# A helical minibinder against a PilZ domain

A phenylalanine on a loop near the N-terminus was the most distinctive residue of this site on a PilZ domain from Gammaproteobacteria. An arginine sat next to it, and beyond them lay strands rich in hydrophobic side chains. All structures and binding effects described here were predicted by a model, and none is an experimental finding.

Target sequence: MITQDDKRDFRRMQIEVPIRILVDGKEPEDGVCRDLSATGLAFASKHEFVIGQEVQISISAGGVLPPLEARVNVVRSDYERETGYYEMGGKIIEILQ

Starting binder: MSEEERRRIIRKLRDIFEYKRENKELIKRYRDNPGKGGVSEEEIRQMERTGNKIFEPLLLLVLQEIEEALEEEEQ

In silico complex, binder last:
Amino acid sequence: MITQDDKRDFRRMQIEVPIRILVDGKEPEDGVCRDLSATGLAFASKHEFVIGQEVQISISAGGVLPPLEARVNVVRSDYERETGYYEMGGKIIEILQ
Amino acid sequence: MSEEERRRIIRKLRDIFEYKRENKELIKRYRDNPGKGGVSEEEIRQMERTGNKIFEPLLLLVLQEIEEALEEEEQ
């Protein structure tokens, strides 16, 4: 099992891109990916995803190539009252592409 | 493209390639120190695959930014 300290060693790329967040049996939710690394990502949405929940995140670049898709386990979630967004962190379980 | 836009794009490209190099070095460090931080061989392979798979999409995002900047310049 990878610890939180080990996850800090990997570089985070600040990207600020729109994402789609999917949970089995539910409609996709819109969000924004704040940063991305080999082990995780920070993302935001008006819809709350709770700690322990697995979601599928799709980064749509709007280009010719397929979007990046990942299975993510939510490990952090904080509500930001000033924006109305839930700012979340996730551990990347698998890149599906 | 303005000088400021050019510098920003160059920094992003540098960051993406440094990201690739740093990931490779970290994976090597885990492999050279078996059991470090309780990381299994399977976890090391997963981290390596993830790092490799996100590199191309990051480049495509920067390329799209360059294309948009060039289109604005031609107007």

The binder's first helix lay along target Phe10, Arg11 and Met13, and its second crossed the strands. Each mutant was compared with the parent, meaning the best design up to that point. All substitutions were in the binder.

## Around target Phe10, Arg11 and Met13

With E18Q, Y30W, E43S and E56N, predicted binding was weaker. Binder Glu18 had formed a salt bridge with target Arg11 and Tyr30 had rested against target Phe10, while the other two positions had no steady contact. Losing the charge or enlarging the ring could have mattered, but the mutant could not be placed reliably on the target.

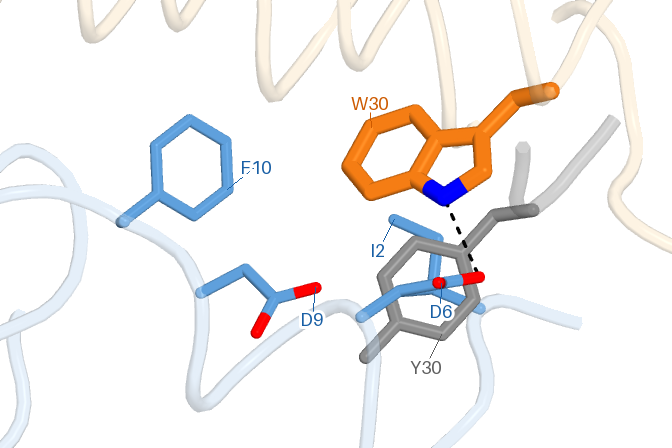
Y30W near target Asp6, Asp9 and Phe10, with the old side chain gray, the new one orange and target residues blue. Only one of the repeated predictions is pictured each time, with dashes for its possible hydrogen bonds; a bond that most other predictions lack is treated as absent in the text.

D15M with Y19N was expected to hurt. Binder Asp15 and Tyr19 had both touched target Arg11 and Met13, the aspartate pairing with the arginine's charge. The mutant gave up an acid and an aromatic ring together, and its position on the target became uncertain.

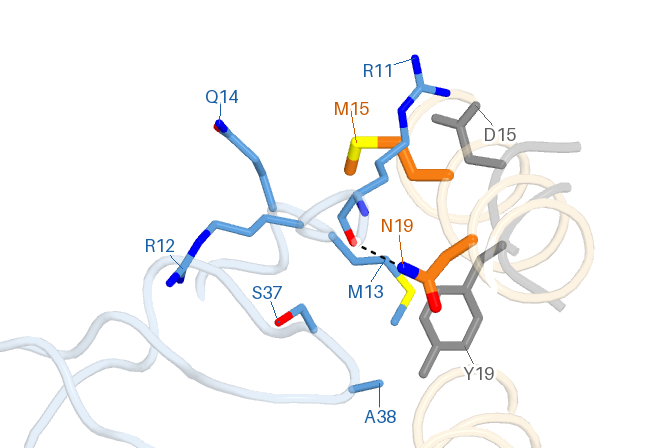
Y19N and D15M beside target Arg11, Met13 and Ser37.

L58F alone lowered computed binding. Binder Leu58 had packed against target Met13, and no dependable complex emerged with phenylalanine. The larger, rigid ring may have fitted this spot poorly.

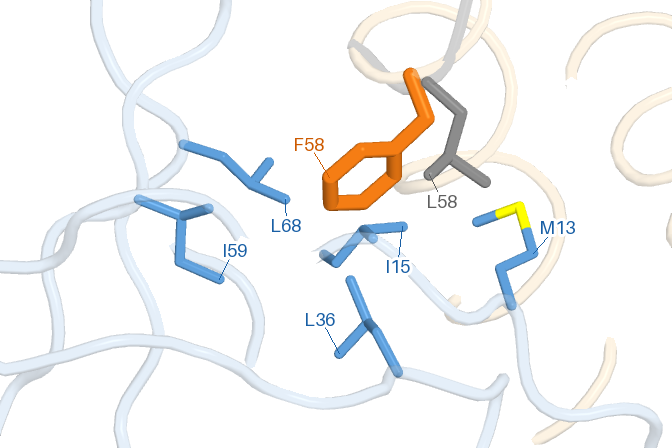
L58F among target Met13, Ile15 and Leu36.

For N23V with G38E, predicted affinity decreased. Binder Asn23 had touched target Phe10, whereas Gly38 sat in a loop with no lasting contact. The modelled arrangement was too uncertain to show which change mattered.

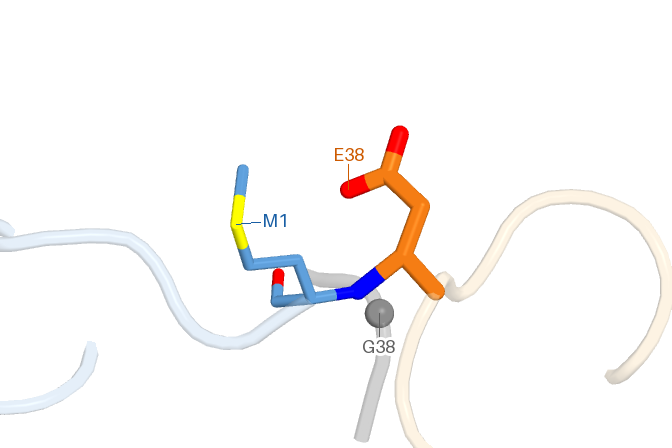
G38E near target Met1.

D15E and L26R together gave weaker predicted binding, with no well-defined complex. Glutamate kept the charge that binder Asp15 had offered target Arg11, but lengthened its reach. Arginine put a charge where Leu26 had given target Phe10 a nonpolar neighbor. Either could have been responsible.

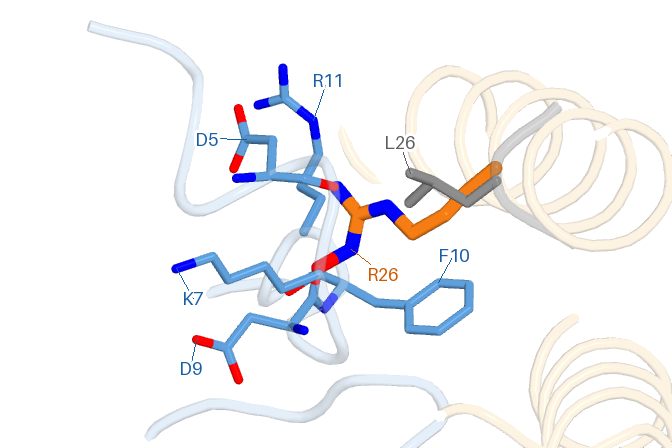
L26R near target Asp9, Phe10 and Arg11.

## From target Ile95 and Ala38 to the Phe10 loop

K53Y was expected to hurt binding. Binder Lys53 had leaned on target Ile95, presumably through its flexible carbon chain. The mutant's placement was unreliable, so crowding by the tyrosine ring was only a possible explanation.

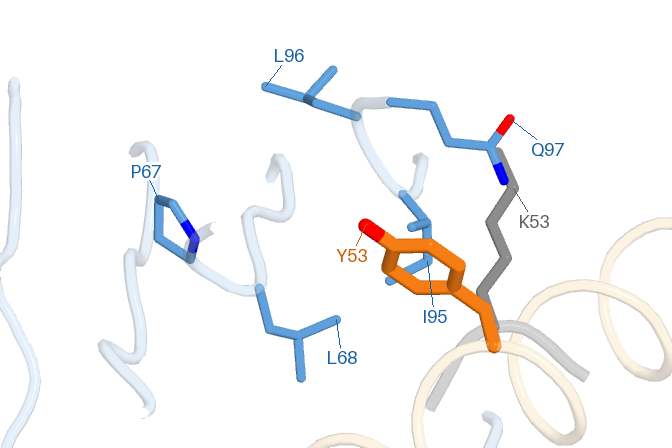
K53Y beside target Leu68 and Ile95.

When G51I was paired with I54K, computed binding went down and the model found no convincing fit. Binder Gly51 had grazed target Ala38, and Ile54 had sat against target Leu36, Ser37 and Leu68. Added bulk and a charge on this largely nonpolar patch were both plausible costs.

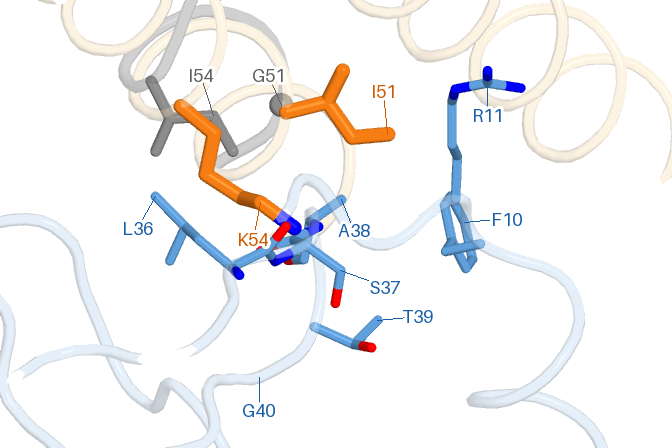
I54K and G51I, laid onto the parent's pose, near target Leu36, Ser37 and Ala38.

N23V, now on its own, decreased predicted affinity and left the complex poorly defined. Binder Asn23 had bordered target Phe10, yet a more hydrophobic residue did not help. Valine's branching near the backbone may have suited this helical position badly.

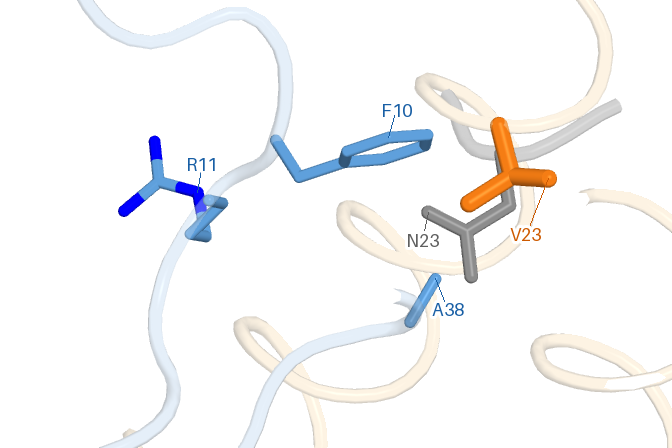
N23V beside target Phe10, Arg11 and Ala38.

Q46L with T50A made predicted binding weaker. Binder Gln46 had only brushed target Ile93, but Thr50 had nestled against target Ala38, Ile92 and Ile95. Alanine removed both a methyl and a hydroxyl there, though without a trustworthy structure the loss could not be traced.

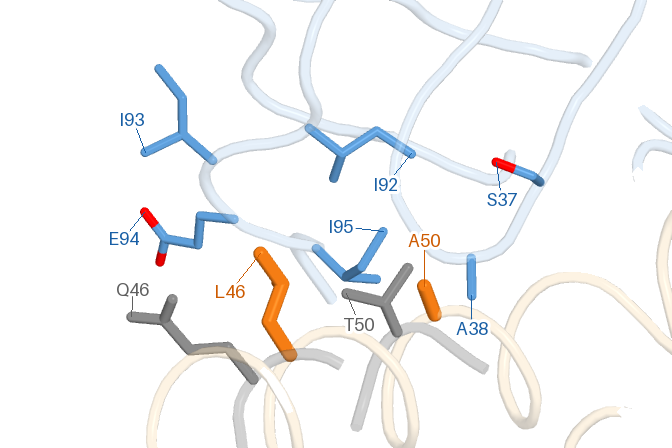
T50A and Q46L near target Ala38, Ile92, Ile93 and Ile95.

Computed binding went down with E22R and E56R, and no settled arrangement was found. Binder Glu22 had formed a salt bridge with target Arg11, while Glu56 had no steady partner. Reversing the charge beside Arg11 probably introduced repulsion, although that change was not tested alone.

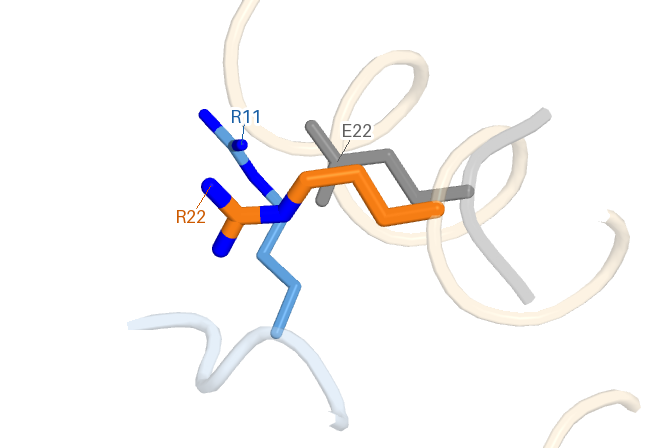
E22R, laid onto the parent's pose, beside target Arg11.

M47Y, T50S, K53A and L61V together made predicted binding stronger, and this mutant became the parent. Binder Tyr47 kept methionine's contacts with target Phe10 and Thr39, now offering ring against ring. Ser50 retained target Ala38 but let go of Ile92 and Ile95. Ala53 still touched target Ile95, and Val61 still met target Val17 and Ala61. Smaller side chains may have let the helix sit better, but no single substitution could be credited.

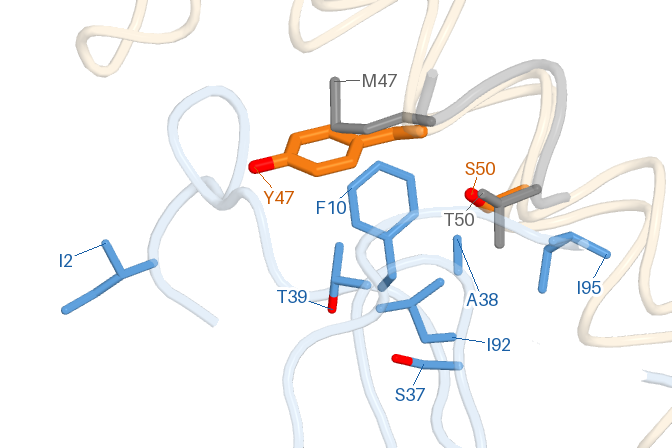
M47Y and T50S near target Phe10, Ala38 and Thr39.

With E18D, Y47F, S50G and E65D, predicted affinity decreased sharply. Binder Glu18 had lain against target Arg11, and Glu65 had skimmed target Val17; both were shortened. Tyr47, beside target Phe10 and Thr39, and Ser50, beside target Ala38, lost their hydroxyls. Glycine may also have loosened the helix, but the complex was too uncertain to tell.

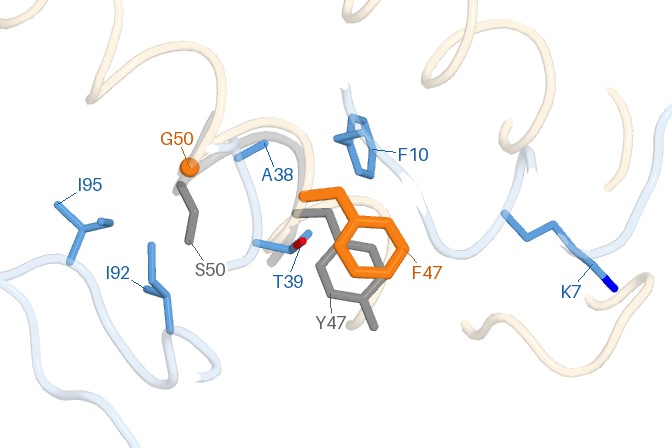
Y47F and S50G near target Phe10, Ala38 and Thr39.

## The binder's loop and the flanks of the site

Y19W with G37Y was expected to help greatly, and both were carried forward. Binder Trp19 kept tyrosine's contacts with target Arg11 and Met13, reached target Ser37, and hydrogen-bonded to the Arg11 backbone. Tyr37 had no steady contact at this stage, and Leu58 lost a contact with target Leu36. The indole's broad face and NH donor offered the likelier explanation, though the substitutions were never separated.

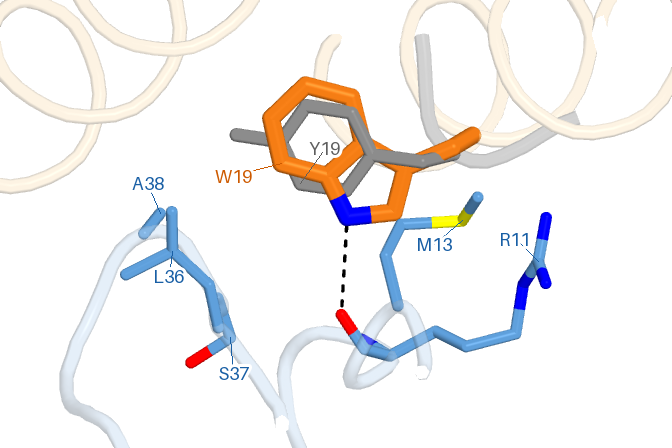
Y19W among target Arg11, Met13 and Ser37.

R29L and N33R gave much weaker predicted binding, with no reliable placement. Binder Arg29 had only grazed target Asp5 and Lys7, and Asn33 had no regular partner. Such sparse contacts did not explain so large a loss.

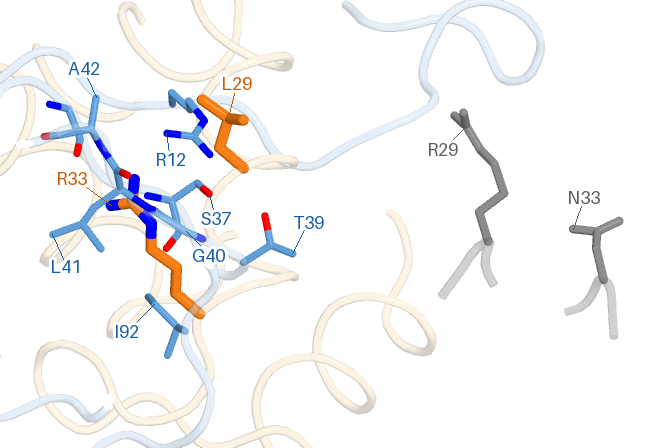
R29L and N33R, laid onto the parent's pose, with target Arg12, Asp35 and Thr39.

For Q46L with E74A, computed binding went up, and the pair joined the parent. Binder Gln46 had by then been hydrogen-bonding to the backbone of target Ile92 and Ile93; leucine exchanged this for nonpolar packing on Ile93. Binder Ser50 also gained a hydrogen bond to the target Ala38 backbone, while position 74 stayed out of steady contact. Q46L had earlier been part of a weaker mutant, so its value may have depended on its companions.

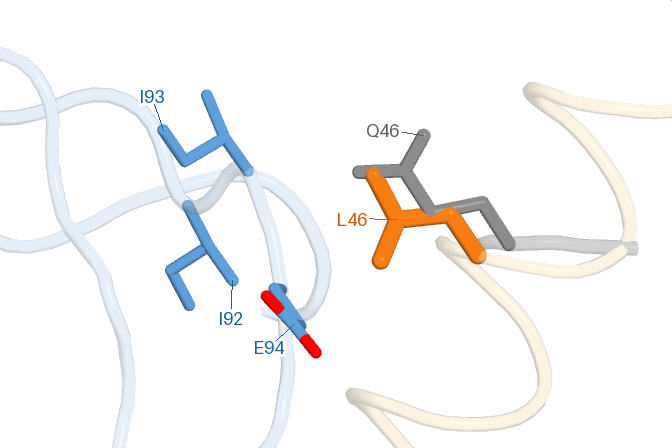
Q46L beside target Ile92, Ile93 and Glu94.

## The second helix across the target's strands

I16Q, I27L, G51Y and I54V were expected to hurt badly. Binder Gln16 settled against target Met13, Leu27 kept target Phe10, Val54 kept target Leu36, and Tyr51 scarcely reached target Ala38 despite its size. Binder Glu18 even regained its salt bridge with target Arg11, and Trp19 picked up target Arg12 and Ser37. The contacts did not account for the drop.

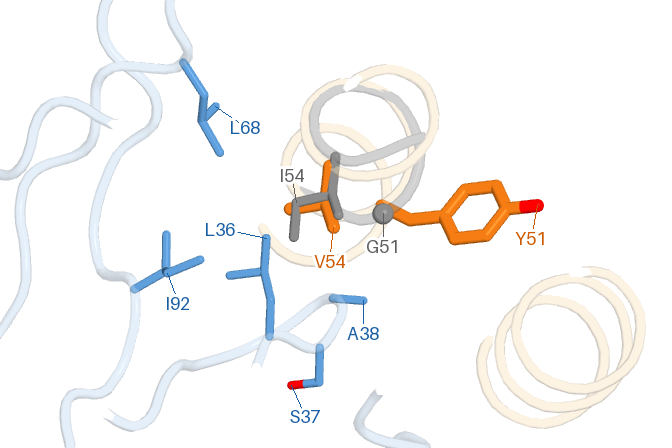
I54V and G51Y near target Leu36, Ala38 and Leu68.

L58E decreased predicted affinity. The glutamate still touched target Met13, but placed a charge against a nonpolar side chain. Binder Ile54 gained target Ser37, while Pro57 lost target Leu68 and Leu60 lost target Ala61. Together with L58F, this suggested that the position preferred a medium-sized aliphatic residue.

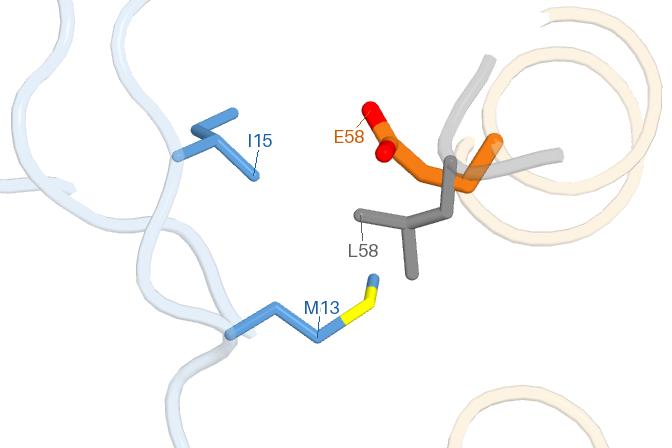
L58E beside target Met13 and Ile15.

With P57L, predicted binding was stronger, and the substitution was kept. Binder Pro57 had touched only target Leu68, whereas leucine also reached target Ile59 and Ala61. Binder Ala53 gained target Leu68, and Ile54 gained target Ser37. Leucine probably filled this hydrophobic patch better, and replacing proline may have regularized the helix.

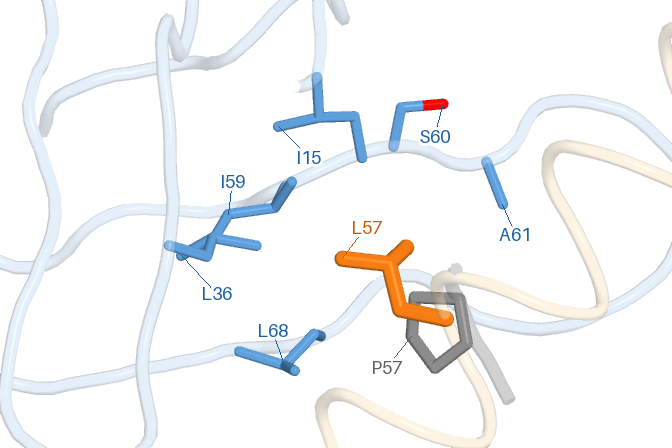
P57L among target Ile59, Ala61 and Leu68.

D15Q, L26F, S50R and G51T sent computed binding far down. Binder Arg50 added hydrogen bonds to the backbone of target Ile92 and Ile93, Phe26 kept target Asp9 and Phe10, and Thr51 still only brushed target Ala38. However, Gln15 lost the salt bridge with target Arg11 and most of its hold on Met13. The binder shifted, losing Tyr30's hydrogen bond to the target Arg8 backbone, Leu46's contact with target Ile93 and Ala53's with target Leu68. New local bonds apparently could not offset these losses.

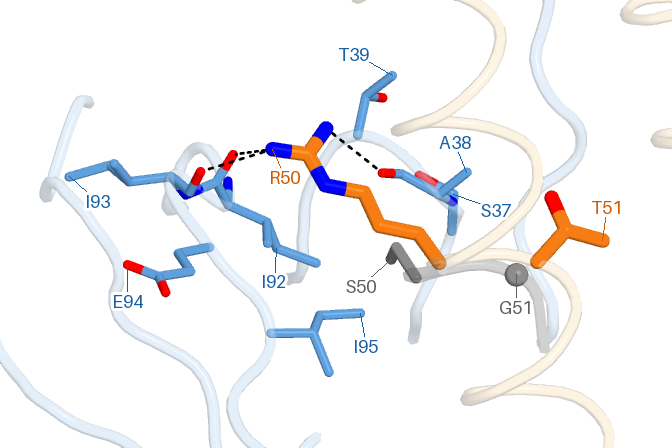
S50R and G51T near target Ala38, Ile92, Ile93 and Ile95.

## What the target wanted from a binder

The best design carried Y19W, G37Y, Q46L, M47Y, T50S, K53A, P57L, L61V and E74A. Its predicted binding was far stronger than that of the starting binder, and its interface was modelled with confidence.

Final binder: MSEEERRRIIRKLRDIFEWKRENKELIKRYRDNPGKYGVSEEEIRLYERSGNAIFELLLLVVLQEIEEALEEEAQ

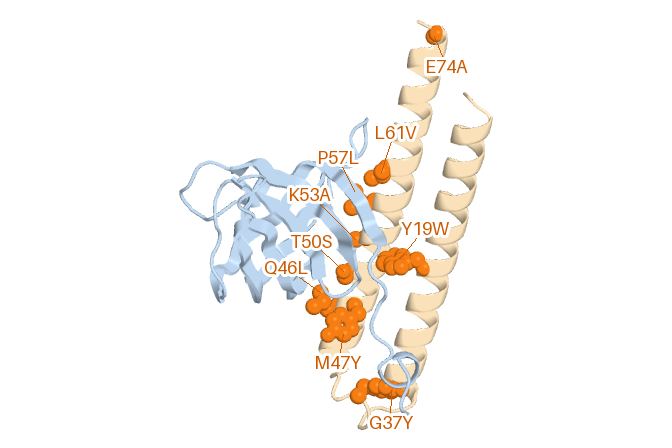
The whole final complex, with the target pale blue, the binder pale orange and side chains that differ from the start as orange spheres.

The predictions favored surrounding target Phe10 with binder Leu26, Ile27, Tyr30 and Tyr47, alongside Asn23. At target Arg11 they favored acids at binder positions 15 and 22, plus a large aromatic hydrogen-bond donor, Trp19, that also covered target Met13. Binder Tyr37 ultimately lay against target Arg8.

Across the strands, they favored aliphatic side chains: binder Leu46 on target Ile93, Ile54 on Leu36, Leu57 on Ile59 and Leu68, Leu58 on Met13, and Val61 on Val17. Small residues suited binder positions 50, 51 and 53, with Ser50 hydrogen-bonding to the target Ala38 backbone.

The clearest things to avoid, each predicted to hurt on its own, were valine at binder position 23, tyrosine at 53, and phenylalanine or glutamate at 58. With less certainty, because these changes came in groups, the predictions also argued against removing the acids around target Arg11, enlarging binder Gly51, or placing a charge at binder position 54.